Student: The target is an MscS mechanosensitive ion channel porin domain-containing protein from Enterobacteriaceae, possibly just one domain of it. The site is mostly helical, and the design is a 71-residue minibinder.

Target sequence: MRQLETRVAQALDDLQNAQNDLASYNSQLVSLQTQPERVQNAMYNASQQLQQIRSRLDGTDVGETALRPSQKVLMQVQQALLNAEIDQQRKSLEGNTVLQDTLQKQRDYVTANSARLEHQLQLLQEAVNSKRLTLTEKTAL

Starting binder: DIKLKIELIKLLKEEIKKLLSKIKKKLKIIQEALKNGDDDDDAQEEIAKLLQEIAKDIKKIEKLIEKLVKL

Computed backbone of the complex, before any changes:
Amino acid sequence: MRQLETRVAQALDDLQNAQNDLASYNSQLVSLQTQPERVQNAMYNASQQLQQIRSRLDGTDVGETALRPSQKVLMQVQQALLNAEIDQQRKSLEGNTVLQDTLQKQRDYVTANSARLEHQLQLLQEAVNSKRLTLTEKTAL
Amino acid sequence: DIKLKIELIKLLKEEIKKLLSKIKKKLKIIQEALKNGDDDDDAQEEIAKLLQEIAKDIKKIEKLIEKLVKL
């Protein structure tokens, strides 16, 4: 009886860990599946902001005063930041398909292992019930 | 170990996101100071300090991106 209870406790703990892993993989897969559209939108928005900054740096817009030296440096830093954000997002996409495939395979493995653990728990519970019935029959005699 | 690679990728992405947020907060402070017309020497020195901090944060982001690409 004590060996069966220990095996049940281990299987429940393993199942909990598998369920936690599944939740993490599913969350990451959703993020990766939406990433290409989010990157495309971010790149479009950054391109619009870069055009505005370039227009201000190259000349005087109608109705605007000349840029002070500190304002010019700020706009140059904003330009560098926007370029770095675009580069980061492009490079994050380079591994997107491979990472999705890897996470799907890990999810499939953990799903199969969870089904195996659930079946093992069912068999362990049946063994516990069988021993209780045998003990009850002996006691009633 | 594939599970360790997945966790490392997640941690690197979260650190990049935090640095981007810090940079954007510093840029907001600079933009508000310039909008209010702060021209004195103390305001210009504070703006220069924030710009230098942003340049360091951008370099940290570039290093983290290189680690992410290497796996």

How do they meet?

Tutor: Two binder helices lie along a surface running from the target's R68 loop, over its nonpolar V73, L74, V77 and L81 and polar E85, Q88 and K91, to its L99, L103 and Y25. All structures and binding outcomes here are computed, not measured.

Student: How does the binder variant I6M+I23V+I58E compare with the start?

Tutor: It is predicted to bind more weakly, so the start remains the running best. Binder I6 touches target Y25 and L103, while binder I23 and I58 meet target L81. The variant has no reliable pose. A charge beside that leucine may be costly, but no mutation is isolated.

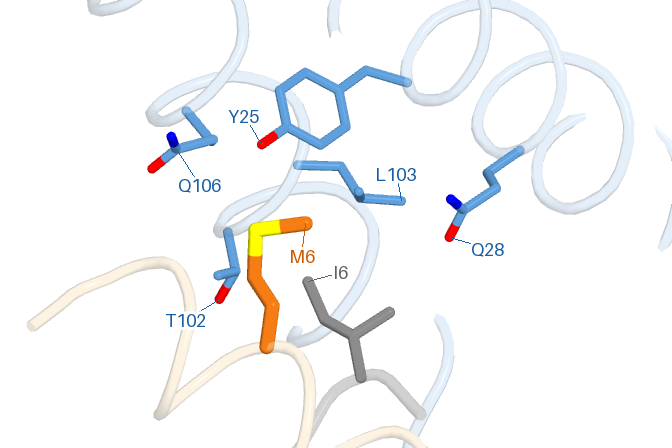
I6M near target Y25, Q28 and L103, with the old side chain gray, the new one orange and target residues blue. Here and below, any dashes link polar atoms that lie close in one sampled model; some don't hold up in repeat predictions, and the text doesn't count them.

Student: Is binding diminished in L20R+I23A?

Tutor: No, predicted binding is enhanced, making this the running best. On the binder's first helix, R20 keeps leucine's contact with target E85 and adds a hydrogen bond to target Q88, while the smaller A23 still reaches target L81. Arginine plausibly suits this polar patch, though either mutation could contribute.

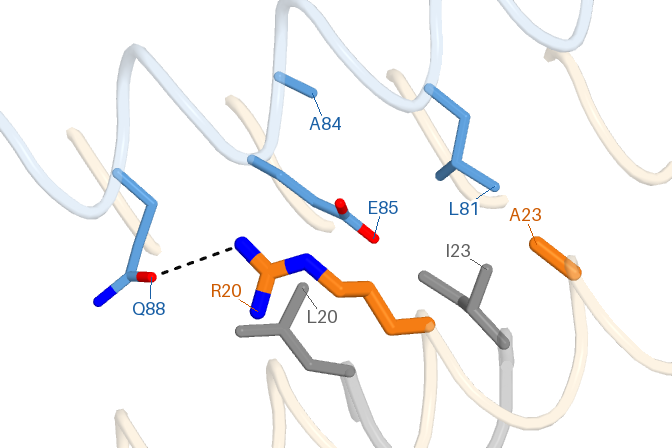
L20R+I23A beside target L81, E85 and Q88.

Student: Consider L27F+I54L. Does it raise, lower or preserve binding?

Tutor: It lowers predicted binding and is dropped. Binder L27 rests against target L74 and Q78, and I54, on the binder's second helix, against target V77. The variant cannot be placed confidently. Both replacements remain nonpolar, so shape may be the problem.

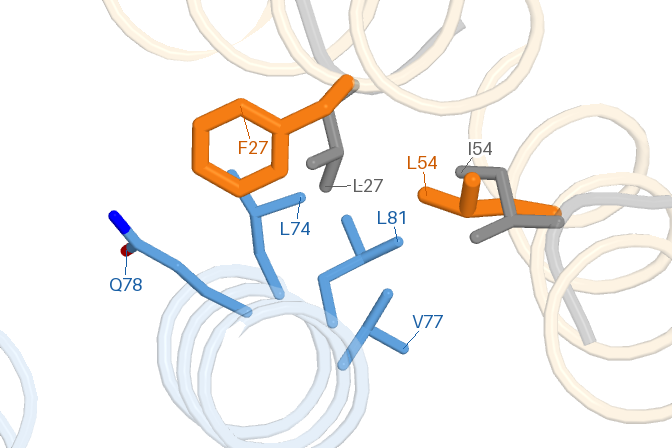
L27F+I54L beside target L74, V77 and Q78.

Student: Does K24I+L51E+V69E improve binding, or is it a liability?

Tutor: It is a large predicted liability and is discarded. Binder K24 only grazes target L81 and E85, but binder L51 covers target V73 and V77, and binder V69 meets target K91. No dependable pose emerges. Burying glutamate against two valines is one plausible cost.

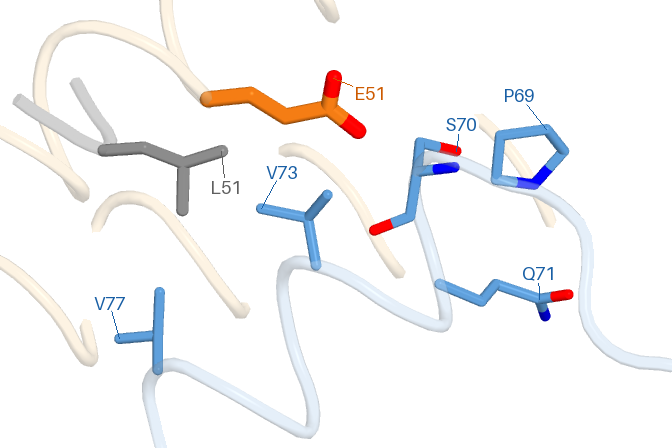
L51E near target S70, V73 and V77.

Student: Describe how L34I+I65V binds compared with the running best.

Tutor: It is predicted to bind more tightly, and both mutations carry forward. Binder I34 keeps the contacts with target S70, Q71 and L74 and adds a backbone hydrogen bond to target R68. Binder V65, like isoleucine, meets target Q88 and K91. The added bond may explain the gain.

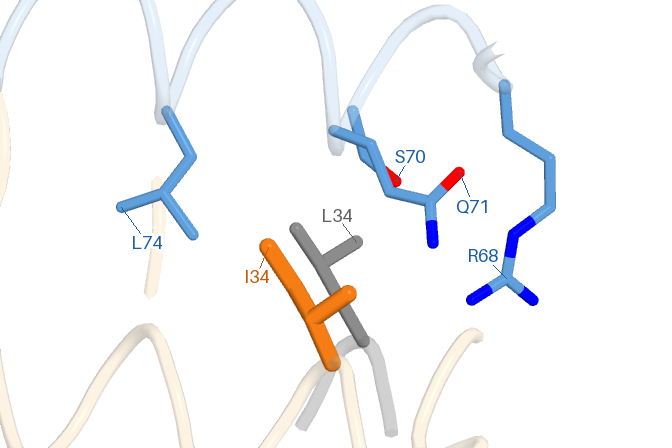
L34I among target R68, S70, Q71 and L74.

Student: Is binding diminished in I16L+R20Y+I58F?

Tutor: Yes, greatly in the prediction, so the running best stands. Binder I16 touches target Q88, binder R20 hydrogen-bonds to it, and binder I58 sits against target A80 and L81. The two new rings may crowd the interface, but without a trustworthy pose that is conjecture.

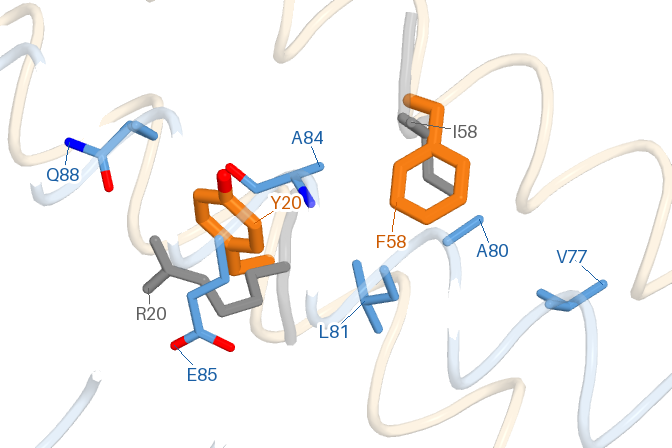
R20Y+I58F near target A80, L81, E85 and Q88.

Student: Does I2Q+K3Y raise, lower or preserve binding?

Tutor: It sharply lowers predicted binding and is set aside. Binder I2 lies against target T102, L103 and Q106, and binder K3 forms a salt bridge with target D21. The variant's placement is uncertain. Removing a nonpolar contact and a charge together may loosen this end.

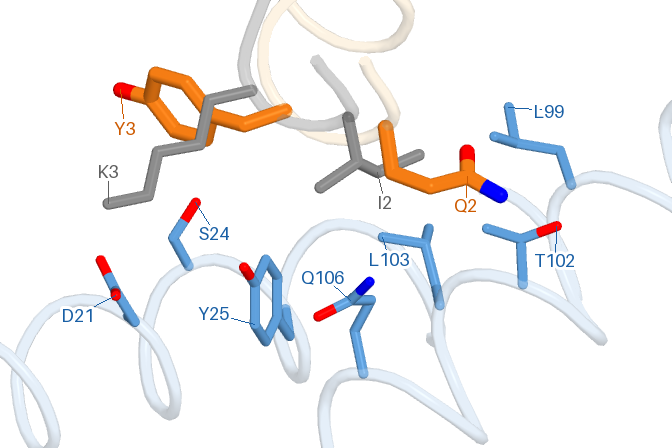
I2Q+K3Y laid onto the earlier design's pose, near target D21, T102, L103 and Q106.

Student: Is R20A+I54E an improvement or a liability?

Tutor: Neither; it is predicted to be about neutral and is not kept. Binder A20 touches target E85 but lacks arginine's bond to target Q88, and binder E54 largely loses isoleucine's contact with target V77. The salt bridge to target D21 also goes. New contacts, including a salt bridge from binder K24 to target E85, may compensate.

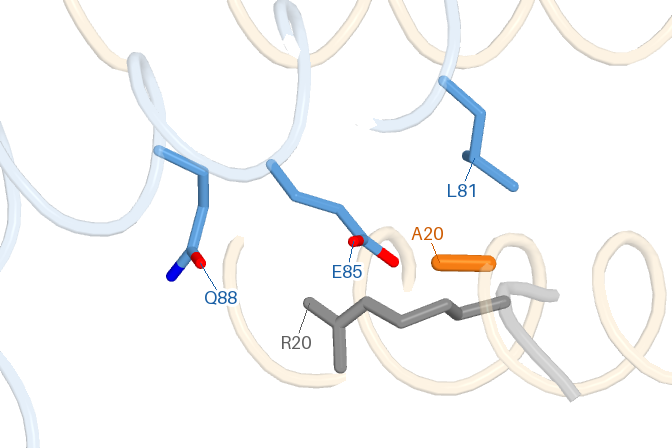
R20A beside target L81, E85 and Q88.

Student: How does I2V bind compared with the running best?

Tutor: More weakly, by prediction, so it is not adopted here. Isoleucine reaches target T102, L103 and Q106, whereas valine reaches only the last. Being one carbon smaller seems to cost it packing in this background.

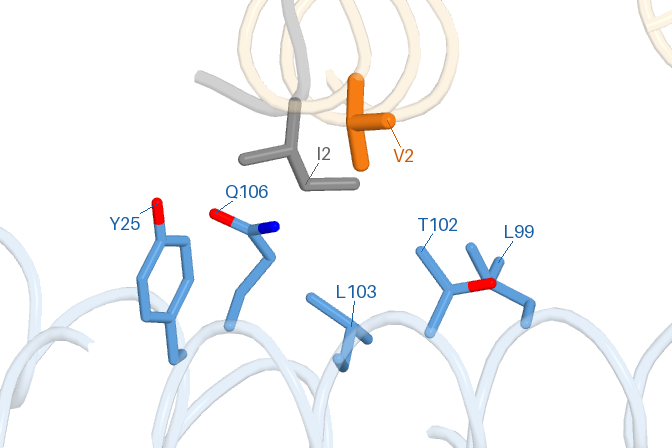
I2V near target T102, L103 and Q106.

Student: Is binding diminished in I2V+K13N+I30V?

Tutor: No, modelled binding is enhanced, and all three carry forward. Binder V2 now touches target T102 and L103, and binder V30 retains the contact with target L74. Binder K13 merely brushes target Q35, whereas its replacement hydrogen-bonds to target Q88. Since I2V alone fares worse, the gain probably depends on one or both companions.

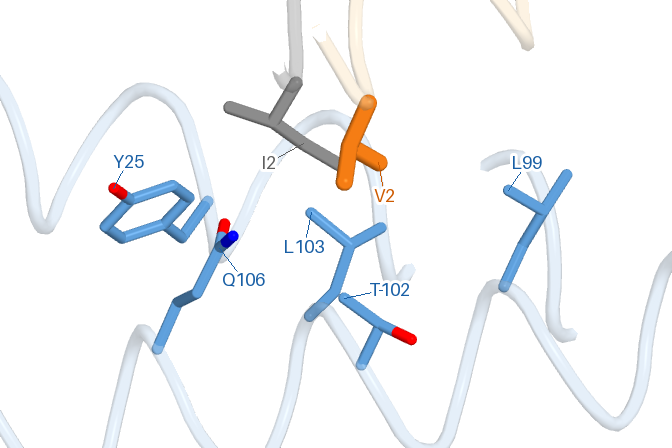
I2V beside target L99, T102 and L103.

Student: Consider V2I+L27Y+V69W. Does binding rise, fall or hold?

Tutor: Predicted binding falls steeply, so none is kept. Binder I2 trades target L103 for L99. Binder Y27 still meets target L74 and Q78, and binder W69 target K91, but binder A23 loses target L81. The bulky rings may prop the surfaces apart.

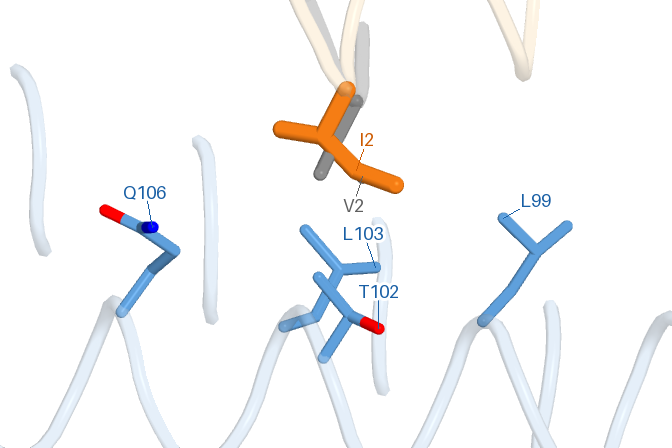
V2I near target L99, T102 and L103.

Student: Does L27K+V30I improve binding, or is it a liability?

Tutor: It is a predicted liability and is dropped. Both positions still touch target L74, and binder K27 retains target Q78, so the contacts do not explain it. Lysine's charge may be unwelcome beside the target's leucine.

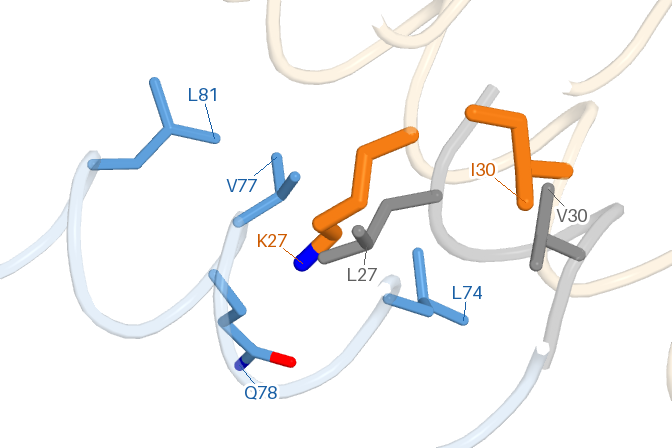
L27K+V30I beside target L74, V77 and Q78.

Student: Describe how R20K+I34F binds against the running best.

Tutor: It is expected to bind more weakly, and the running best stays. Binder K20 keeps target E85 but loses the hydrogen bond to target Q88. Binder F34 keeps target S70, Q71 and L74 but loses the backbone bond to target R68. Either loss could contribute.

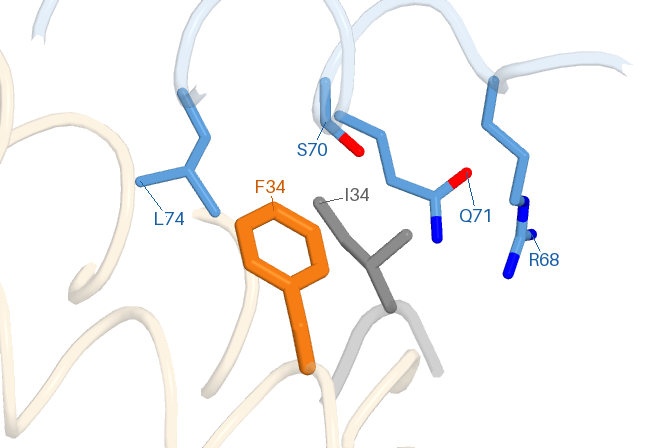
I34F among target R68, S70, Q71 and L74.

Student: Is binding diminished in I34F+A55I?

Tutor: No, predicted binding is essentially undiminished, though neither mutation is retained. Binder F34 again lacks the bond to target R68, while binder I55 reaches target V77, where alanine has no steady contact. That contact and a restored salt bridge to target D21 may offset a loss, or phenylalanine may simply cost little.

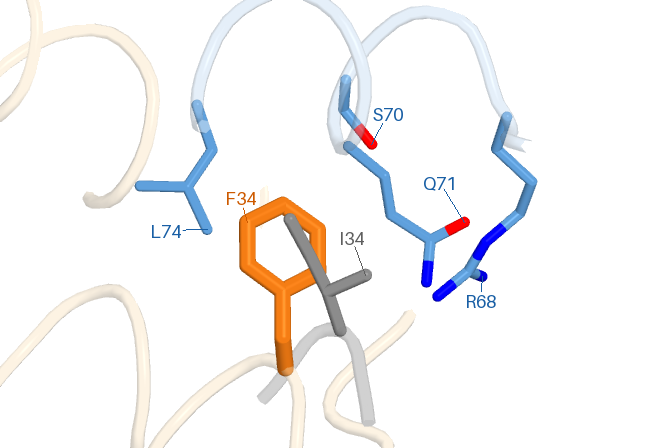
I34F with target R68, S70, Q71 and L74.

Student: Does I16R+Q31L+L51W raise, lower or preserve binding?

Tutor: It greatly lowers computed binding and is discarded. Binder R16 adds target Q89 to Q88, and binder L31 keeps target L74. Binder W51 leaves target V73 and L74, meeting target V77 and A80. The pose shifts, and binder N13 loses its bond to target Q88. Tryptophan's bulk may drive the displacement.

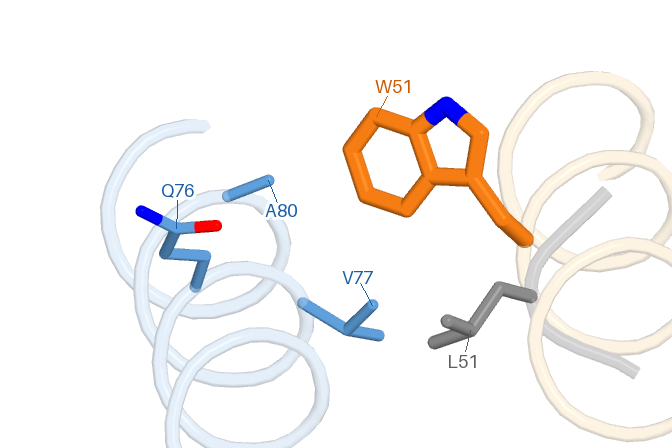
L51W near target Q76, V77 and A80, with the old binder laid onto the new pose.

Student: Does V69G improve binding, or is it a liability?

Tutor: It improves predicted binding and joins the running best. Glycine, near the end of the binder's second helix, almost loses valine's contact with target K91. Far away, binder D38 gains a salt bridge to target R68 and a hydrogen bond to target S70, and binder I58 gains target V77. Removing the side chain may let the binder settle differently.

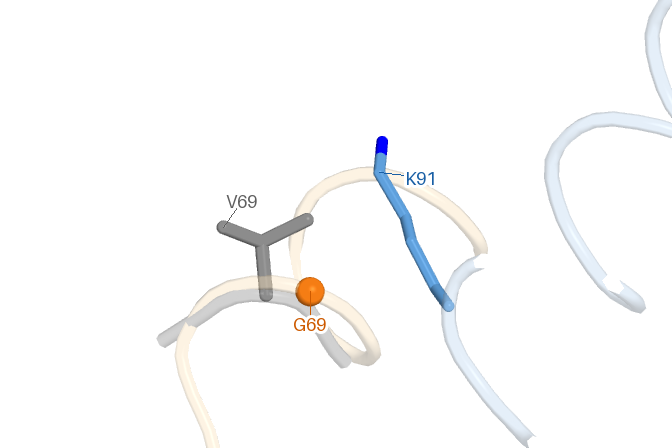
V69G beside target K91.

Student: How does I9K+K17N+L27V compare with the running best?

Tutor: It is predicted to bind more tightly and takes its place. Where binder I9 skims target L99, lysine hydrogen-bonds to the backbone of target E94. Binder N17 bonds to target Q88 from a previously unengaged position, and binder V27 touches target L74 as well as Q78. These gains apparently outweigh losing the links from binder I34 and D38 to target R68.

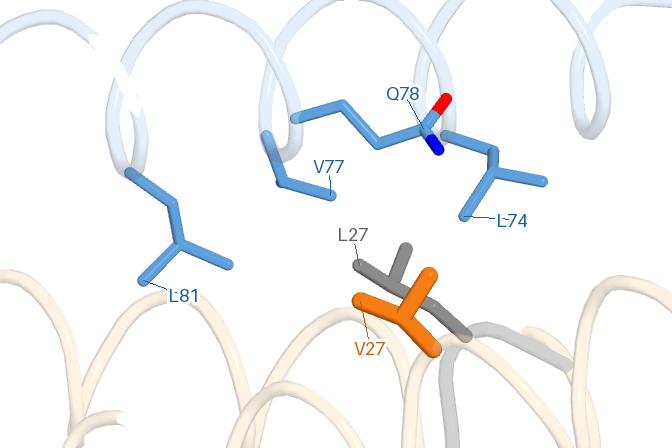
L27V beside target L74, V77 and Q78.

Student: Is binding diminished in K3H+R20N+I58Y?

Tutor: No, predicted binding is about the same, and the running best stays. Binder H3 keeps target Y25 and adds a hydrogen bond to target Q28. Binder N20 bonds to target E85 instead of Q88, and binder Y58 trades target V77 for A84 while retaining its other neighbours. These exchanges may roughly cancel.

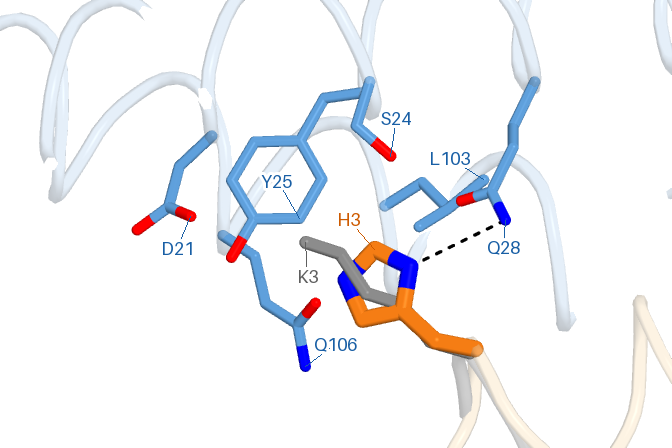
K3H near target D21, Y25 and Q28.

Student: Consider K3Q+V27L+K60R. Does it raise, lower or preserve binding?

Tutor: It roughly preserves predicted binding and is not adopted. Binder Q3 swaps contact with target Y25 for a hydrogen bond to target Q28. Binder L27 keeps target Q78 but loses target L74. Neither side chain at binder position 60 steadily engages the target.

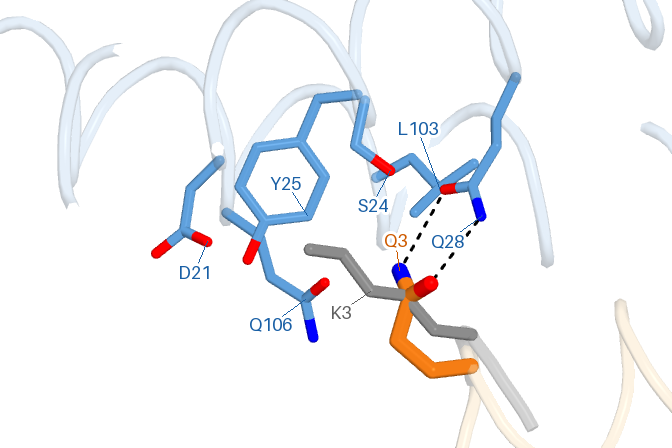
K3Q near target D21, Y25 and Q28.

Student: Which design is best overall?

Tutor: The one carrying I2V+I9K+K13N+K17N+L20R+I23A+L27V+I30V+L34I+I65V+V69G. Its modelled interface is confident, and it is predicted to bind far better than the start.

Final sequence: DVKLKIELKKLLNEEINKLRSKAKKKVKIVQEAIKNGDDDDDAQEEIAKLLQEIAKDIKKIEKLVEKLGKL

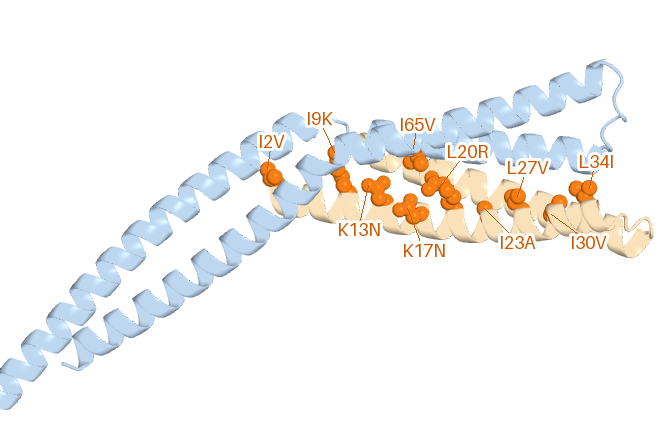
The final complex, with the target pale blue, the binder pale orange and side chains that differ from the start as orange spheres.

Student: What does this target want from a binder?

Tutor: The predictions favor modest nonpolar side chains along the target's stretch from S70 to L81, supplied by binder A23, V27, V30, I34, L51, I54 and I58. At the other end, binder V2 and I6 cover the patch around target L103.

Between these patches they favor hydrogen bonding. Binder N13, N17 and R20 converge on target Q88, with binder I16, V65 and L68 packed around it, and binder K9 reaches the backbone of target E94. Binder R20 is replaceable in some combinations, and glycine is favored over valine at binder position 69.

The predictions disfavor variants with rings or lysine at binder position 27, glutamate or tryptophan at 51 or 69, or glutamate at 58. Those mutations all come with companions, so individual blame is uncertain, and rings are sometimes tolerated at 34 and 58. Overall, the predictions favor compact, uncharged packing on the nonpolar patches and polar partners around target Q88.